Biochemist: The target is a DUF6252 family protein from Mucilaginibacter, possibly just one domain of it.

Target sequence: MKKNLLLLSVLFLFLTACGKKDCCVMPKQPFITAEKNSAHWTADPTSSTLVGDTVAIFGTNFSTTLEETLTLQFKASAPGKYTLKGKQAWYYNTIGRDVIVSEYQLDDTFANSVEITAFNKDSNVIAGTFSVKLKHTYPSDKPASLQFLNGKFQIQLHKYK

Starting binder: MDLLPHLNFLEAALEDADDPEDMKAIRQMLREVISRIIREKELPKKYREMLEELEENVETMDPPELERVVRFLMRILRRRW

In silico complex, binder last:
């Protein structure tokens, strides 16, 4: 009787301890956020990818009729601050996940940057901040610029092997 | 898979790739992009056949050839048919 109760109690404690301790800590959900032209912006970063030291952060939103994609790409192997220029950032809108209806390219006159605060090479989890400004290239009836300020991310990169 | 962002990424990755493992990953990603285009886009027969040949040959292409393929695919995706 007492031995069976003790065995059951130990088993029960093991189950609850494992469920609430470090071995059962829920991983943070991947995220990317920013202030896009002063408005709160969020997107889905799950397509983000890694080849060698080349990182691509993708922030997508396909939940609206006018879909959006922000891309940031840079070579990085460690925490640090990375200046972005040229093709290292791109923003576009689509319809049907396919037809591009507007595009923005990086404005090289702005201090465009990504700061990597953590990069776990075993799990390919990257975290950091970003600040970029993009200028409109197509079509002519869209806002002249987009600013993504106070950008933040924590992302599980898909590593191609 | 977002096709154009991945092609833009491949262009950058090809410029810096000097490791056989990186090249293997680049070729795999490019094959997946080509395969996706073949399945999802309405293309003229000659372009579909061309893409099928490119998909088959990606594993033997050198970096300059891969870069040309990437640029060609970007033009295909932006073109109205």

How does this helical minibinder sit on it?

Structural biologist: Every structure and binding effect here is computed, not measured. Helix 1 lies across the target's strands. Binder Leu4 rests on target Trp90 and Ile100, binder Pro5 and His6 on target Phe58, and binder Phe9 on target Thr49, Val51, Thr54 and Ala56. Helix 2 covers target Val51 and Tyr160. Binder Glu11, Lys41 and Arg78 form salt bridges with target Lys87, Asp98 and Glu103, respectively.

Biochemist: How does Ala25Ile, in the binder's helix 2, affect the favourability of binding?

Structural biologist: It is predicted to go down. Alanine touches target Val51 and Tyr160, whereas isoleucine keeps only Val51. A side chain that branches so near the backbone may fit poorly here.

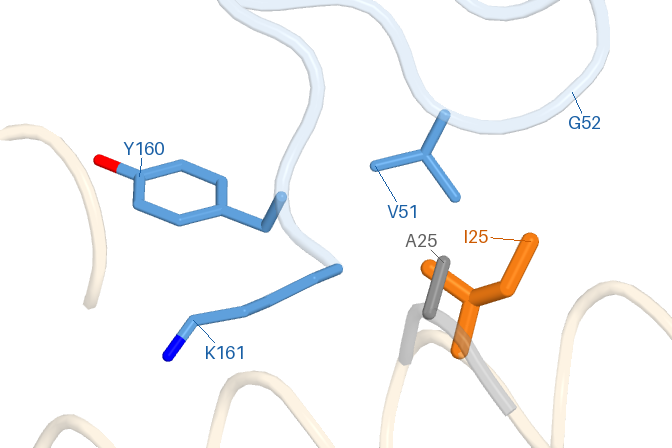
Ala25Ile near target Val51 and Tyr160, with the old side chain gray, the new one orange and target residues blue. In every panel, a dashed line is a polar contact in that particular model; a bond that most other predictions lack is treated as absent in the text.

Biochemist: Does binding get worse or better with Phe9Lys/Asp16Trp, both in helix 1?

Structural biologist: Far worse, the prediction says, with no reliable placement of the binder. Asp16 only grazes the target, while Phe9 covers the patch around target Val51 and Ala56. Burying a charge there is probably costly, though the tryptophan could contribute.

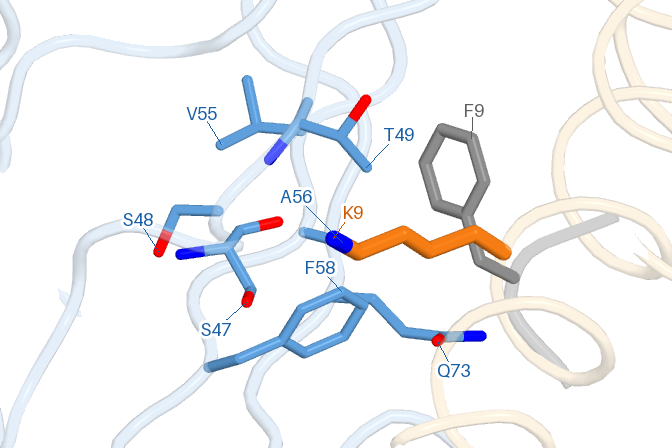
Phe9Lys, overlaid on the earlier design's pose, with target Thr49, Ala56 and Phe58.

Biochemist: What does Lys24Glu, in helix 2, do to affinity?

Structural biologist: It leaves predicted affinity about the same. Both side chains only brush target Lys161, probably too loosely for the charge reversal to matter. The starting binder remains the best design so far.

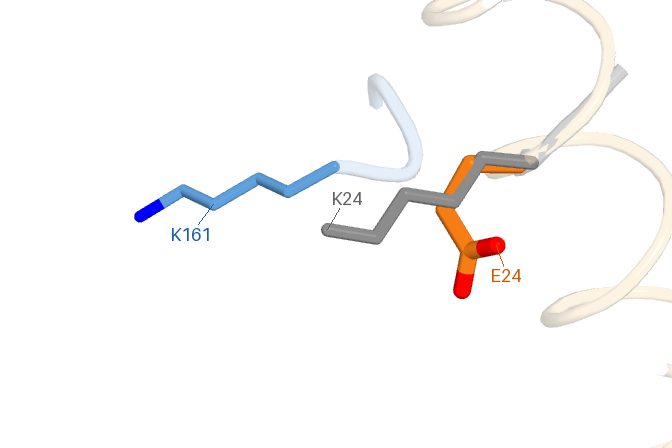
Lys24Glu beside target Lys161.

Biochemist: Glu11Tyr in helix 1: gain, loss or wash?

Structural biologist: A predicted loss. The ring lies against target Lys87 and Trp90, but the salt bridge to Lys87 disappears, as does binder Asn8's hydrogen bond to target Gln73. The extra packing apparently cannot repay those polar contacts.

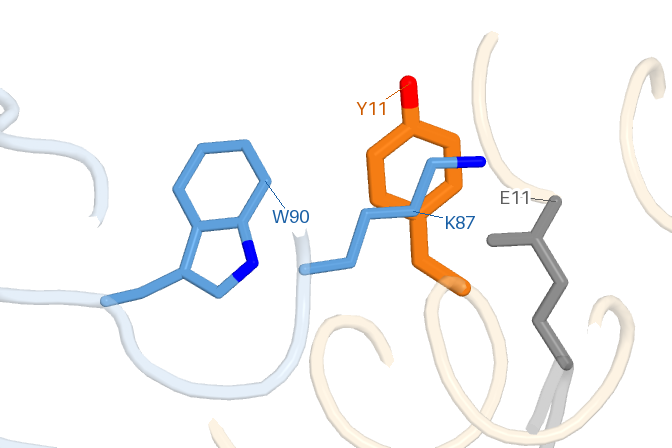
Glu11Tyr with target Lys87 and Trp90.

Biochemist: Would Asp2Lys/Glu32Arg loosen the binder's grip?

Structural biologist: Yes, it is expected to. In the opening loop, Lys2 hydrogen-bonds to target Ser47 and meets Thr60 and Phe62, all of which aspartate only skims. In helix 2, Arg32 touches target Tyr160 but lacks glutamate's hydrogen bond to it. That loss or the added positive charge may be responsible.

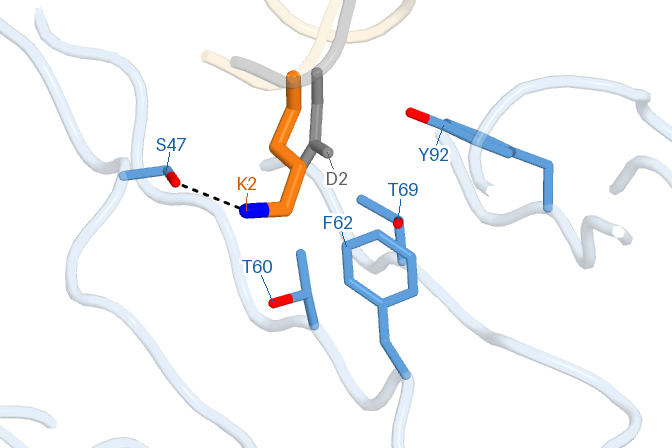
Asp2Lys with target Ser47, Thr60 and Phe62.

Biochemist: How is the favourability of binding affected by Pro5Glu/Phe9Met, in helix 1?

Structural biologist: It falls steeply in the prediction, leaving no dependable pose. Pro5 normally sits against target Phe58, Thr71 and Tyr92, a largely aromatic surface unlikely to welcome a carboxylate. Methionine keeps position 9 hydrophobic but lacks the flat ring. Either substitution could be the cause.

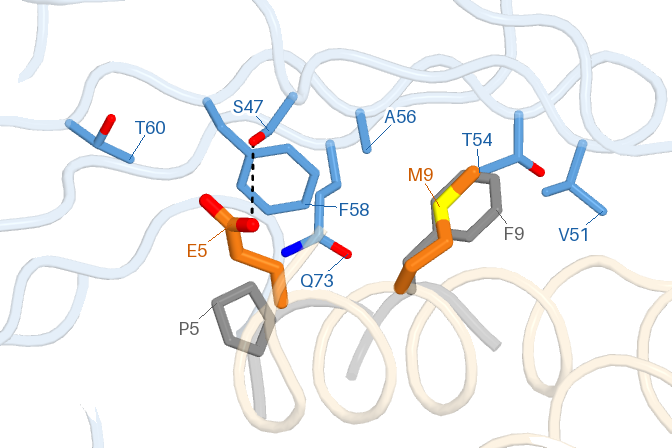
Pro5Glu/Phe9Met with target Val51, Thr54, Ala56 and Phe58.

Biochemist: Is binding worse or better with Ala25Gln?

Structural biologist: Far better, as modelled. Glutamine keeps alanine's contacts with target Val51 and Tyr160 and extends to Lys159, while binder Phe9 picks up target Leu50. Unlike isoleucine, it is slender near the backbone, with a polar tip that plausibly suits this partly exposed edge. This becomes the best design so far, and the next substitutions build on it.

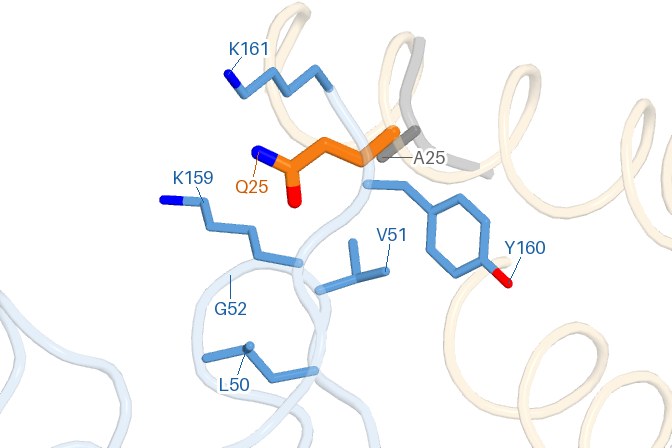
Ala25Gln with target Val51, Lys159 and Tyr160.

Biochemist: What does Leu4His, in helix 1, do to affinity?

Structural biologist: Very little, by prediction. Histidine retains leucine's partners, target Trp90 and Ile100, adds Tyr92 and hydrogen-bonds to the backbone of Asp98. Binder Asn8 loses its bond to target Gln73, so the changes may cancel. Leucine stays.

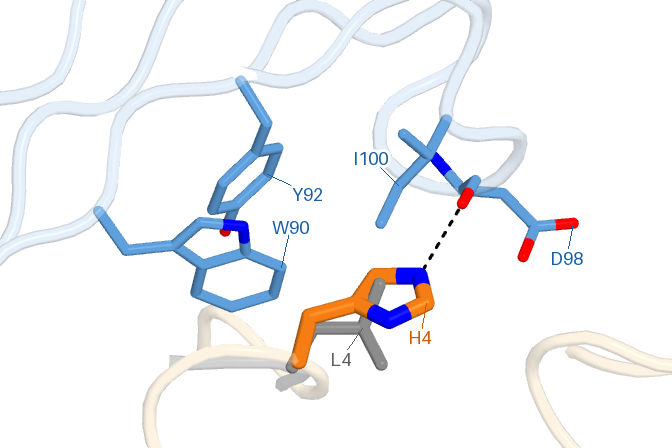
Leu4His with target Trp90, Tyr92, Asp98 and Ile100.

Biochemist: Is Asp22Thr, in helix 2, a gain, a loss or a wash?

Structural biologist: A computed loss. Aspartate rests on target Val51, which threonine hardly reaches. Binder Gln25 gains a hydrogen bond to the backbone of target Gly52 but leaves Val51 and Lys159, so Asp22 may help seat this end of the helix.

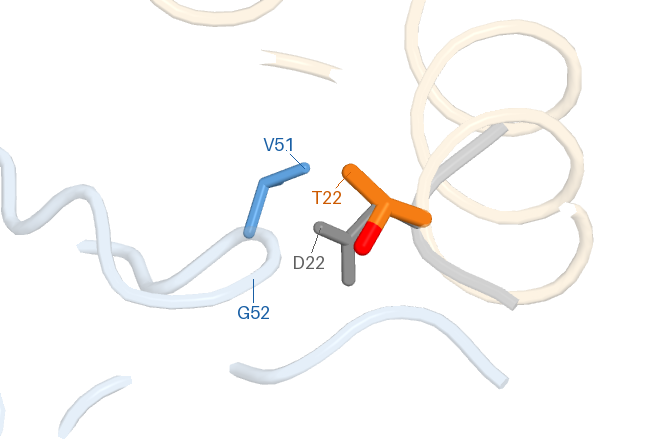
Asp22Thr beside target Val51 and Gly52.

Biochemist: Would Met1Gln/Ile26Asn lose grip on the target?

Structural biologist: Yes, the modelled grip loosens. The first residue is marginal in either form. In helix 2, Ile26 lies against target Val51, and the polar asparagine largely gives that up. Binder Phe9 also loses target Thr49 and Leu50. I suspect the lost hydrophobic cover, but the substitutions come together.

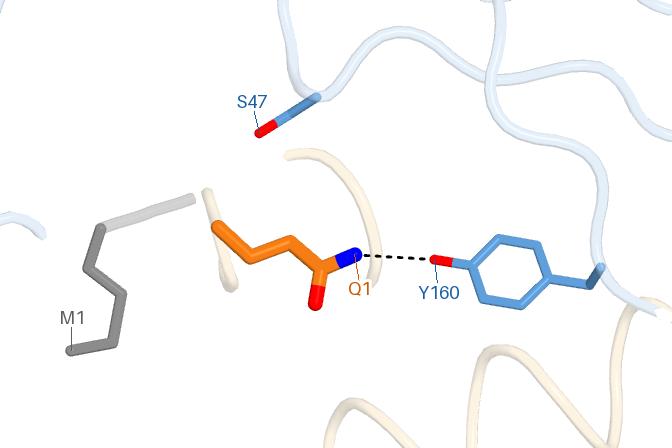
Met1Gln, with the old binder overlaid on the new pose, near target Ser47 and Tyr160.

Biochemist: How does Leu4Ile affect the favourability of binding?

Structural biologist: It is essentially unaffected in the prediction. Isoleucine keeps target Ile100 and trades Trp90 for Tyr92 and Asp98. As with histidine, this surface seems to accept different shapes of similar size. Ala25Gln alone remains the best design so far.

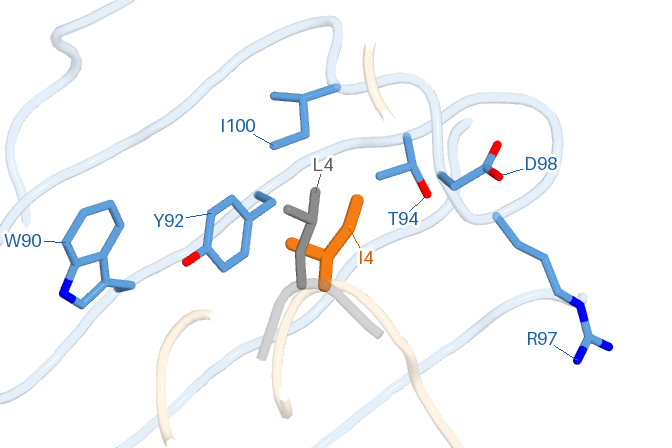
Leu4Ile with target Trp90, Tyr92, Asp98 and Ile100.

Biochemist: Does His6Phe/Gln25Asn make binding worse or better?

Structural biologist: Much worse by prediction, and no trustworthy pose emerges. Phenylalanine replaces the helix 1 histidine against target Phe58 with a larger ring that cannot hydrogen-bond. Asparagine may be too short to span target Val51, Lys159 and Tyr160 as glutamine does. Their effects cannot be separated.

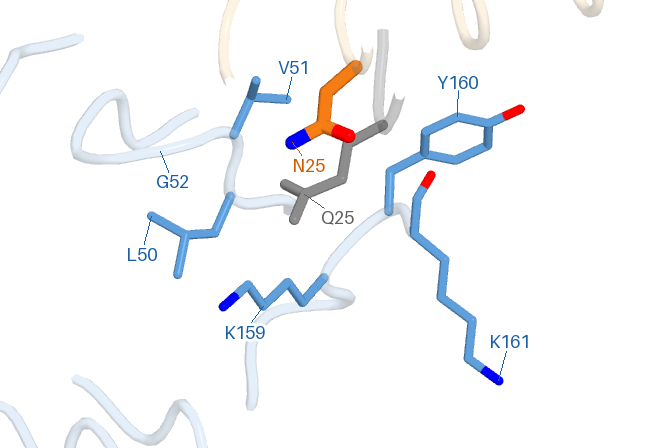
Gln25Asn with target Val51, Lys159 and Tyr160.

Biochemist: What does Asn8Arg/Glu59Asp do to affinity?

Structural biologist: It raises predicted affinity. In helix 1, Asn8 hydrogen-bonds to target Gln73. Arginine instead stretches across target Tyr92 and Ile100 to form a salt bridge with Glu103, using both its hydrocarbon stem and its charge. Binder Asp2 also gains hydrogen bonds to target Ser47 and Thr60. Position 59, in helix 3, has no lasting target contact either way, so arginine is the likelier contributor, though it is not isolated. Both carry forward in the best design so far.

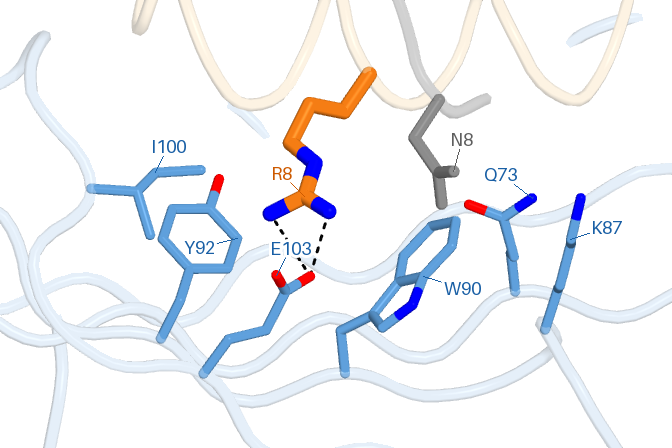
Asn8Arg with target Gln73, Tyr92, Ile100 and Glu103.

Biochemist: Leu4Gln/Phe9Asn: gain, loss or wash?

Structural biologist: A large predicted loss, with no convincing placement. Leu4 now covers target Tyr92, Asp98 and Ile100, while Phe9 spans target Val51, Thr54, Ala56, Phe58 and Gln73. Amides probably replace that hydrophobic packing poorly. Position 4's tolerance of histidine and isoleucine points toward Phe9, without proving it.

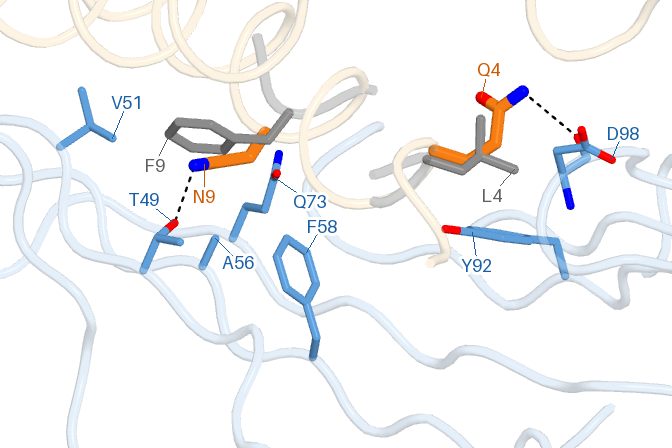
Leu4Gln/Phe9Asn with target Val51, Ala56, Phe58 and Tyr92.

Biochemist: Would the binder lose grip with His6Gln?

Structural biologist: Yes, its predicted grip loosens greatly. In the best design so far, His6 nestles among target Ser47, Phe58 and Tyr160 and hydrogen-bonds to the tyrosine. Glutamine keeps only Phe58, the binder shifts, and its Asp2 loses the bonds to target Ser47 and Thr60. The site seems to need a compact ring that can also hydrogen-bond.

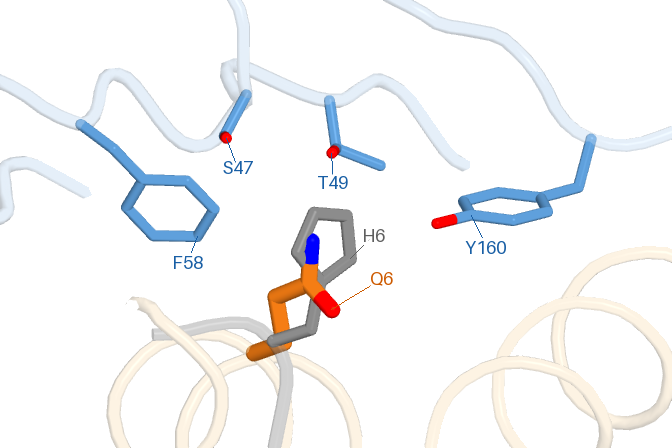
His6Gln with target Ser47, Phe58 and Tyr160.

Biochemist: How is the favourability of binding affected by Glu15Asp/Lys41Leu?

Structural biologist: It goes down in the model. Neither acid at position 15, in helix 1, holds a stable contact. Lys41, in a loop, forms a salt bridge with target Asp98 that leucine cannot make. The pose moves, and binder Asp2 again loses its hydrogen bonds. The missing charge pair is the likelier explanation.

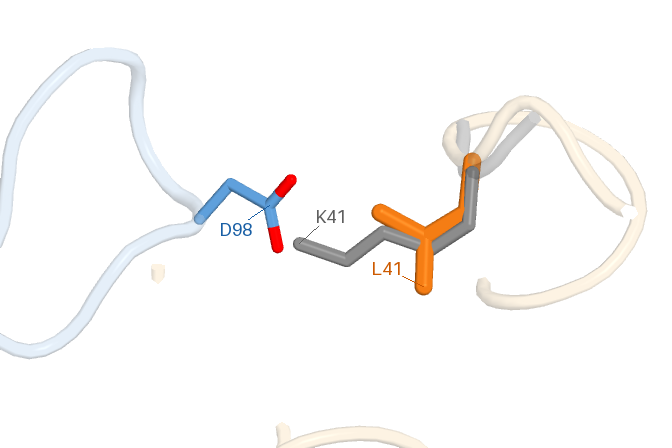
Lys41Leu, with the old binder overlaid on the new pose, beside target Asp98.

Biochemist: Is binding worse or better with Ala13Met, in helix 1?

Structural biologist: Better, according to the prediction. Alanine makes no lasting contact, but methionine reaches target Val51 and Thr54, and binder Phe9, one turn away, regains target Thr49. The flexible, nonpolar side chain appears to extend the hydrophobic patch. This is now the best design so far.

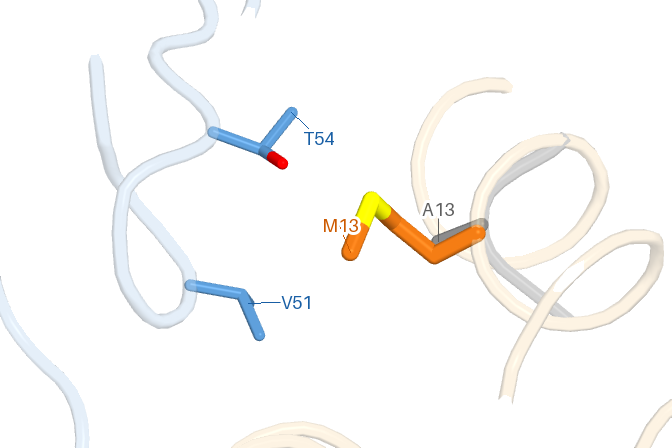
Ala13Met with target Val51 and Thr54.

Biochemist: What does Asp2Pro/His6Gln do to affinity?

Structural biologist: It sharply reduces predicted affinity. Proline keeps target Phe62 but, lacking a backbone NH and a carboxylate, loses the hydrogen bonds to Ser47 and Thr60. Gln6 scarcely meets target Phe58 and Tyr160. His6Gln alone already brings a large predicted loss, so proline's share is unclear.

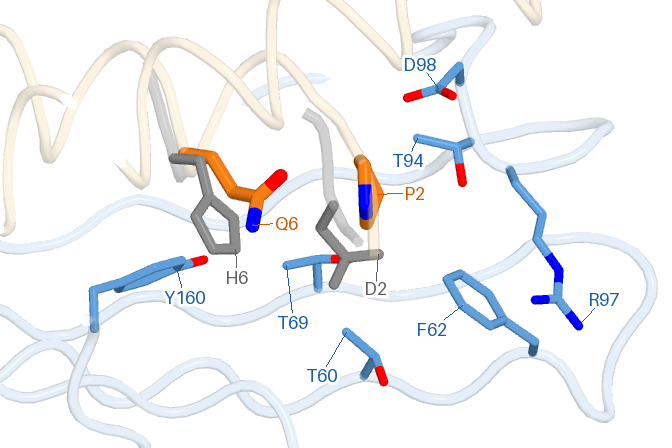
Asp2Pro/His6Gln, with the old binder overlaid on the new pose, near target Thr60, Phe62 and Tyr160.

Biochemist: Which design comes out best overall?

Structural biologist: The one with Asn8Arg/Ala13Met/Ala25Gln/Glu59Asp. It is predicted to bind far better than the start, with a confidently modelled interface.

Final binder: MDLLPHLRFLEAMLEDADDPEDMKQIRQMLREVISRIIREKELPKKYREMLEELEENVDTMDPPELERVVRFLMRILRRRW

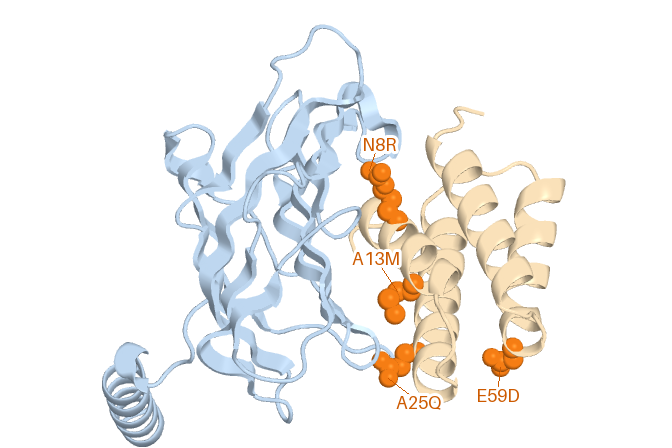
The final complex, with the target pale blue, the binder pale orange and side chains that differ from the start as orange spheres.

Biochemist: What does this target want from a binder?

Structural biologist: The predictions favour hydrophobic cover around target Val51, Thr54 and Ala56, supplied by binder Phe9, Met13 and Ile26, with Pro5 against target Phe58. They favour histidine at binder position 6, packing on Phe58 and hydrogen-bonding to target Tyr160. Position 25 does best with a long, slender, polar side chain: in the final model, Gln25 rests on target Val51 and hydrogen-bonds to the backbone of Gly52.

Around that core, the favoured design pairs binder Arg8 with target Glu103 and binder Lys41 with target Asp98, and offers an acid to target Lys87, finally through Glu15. Binder Asp2 hydrogen-bonds to target Ser47 and Thr60. Positions 4 and 24 have some latitude.

The predictions argue against glutamine at binder position 6, tyrosine at 11, threonine at 22 and isoleucine at 25. Every design replacing Phe9 is predicted to fare far worse, though each has a second substitution, so keeping that ring is the safer choice.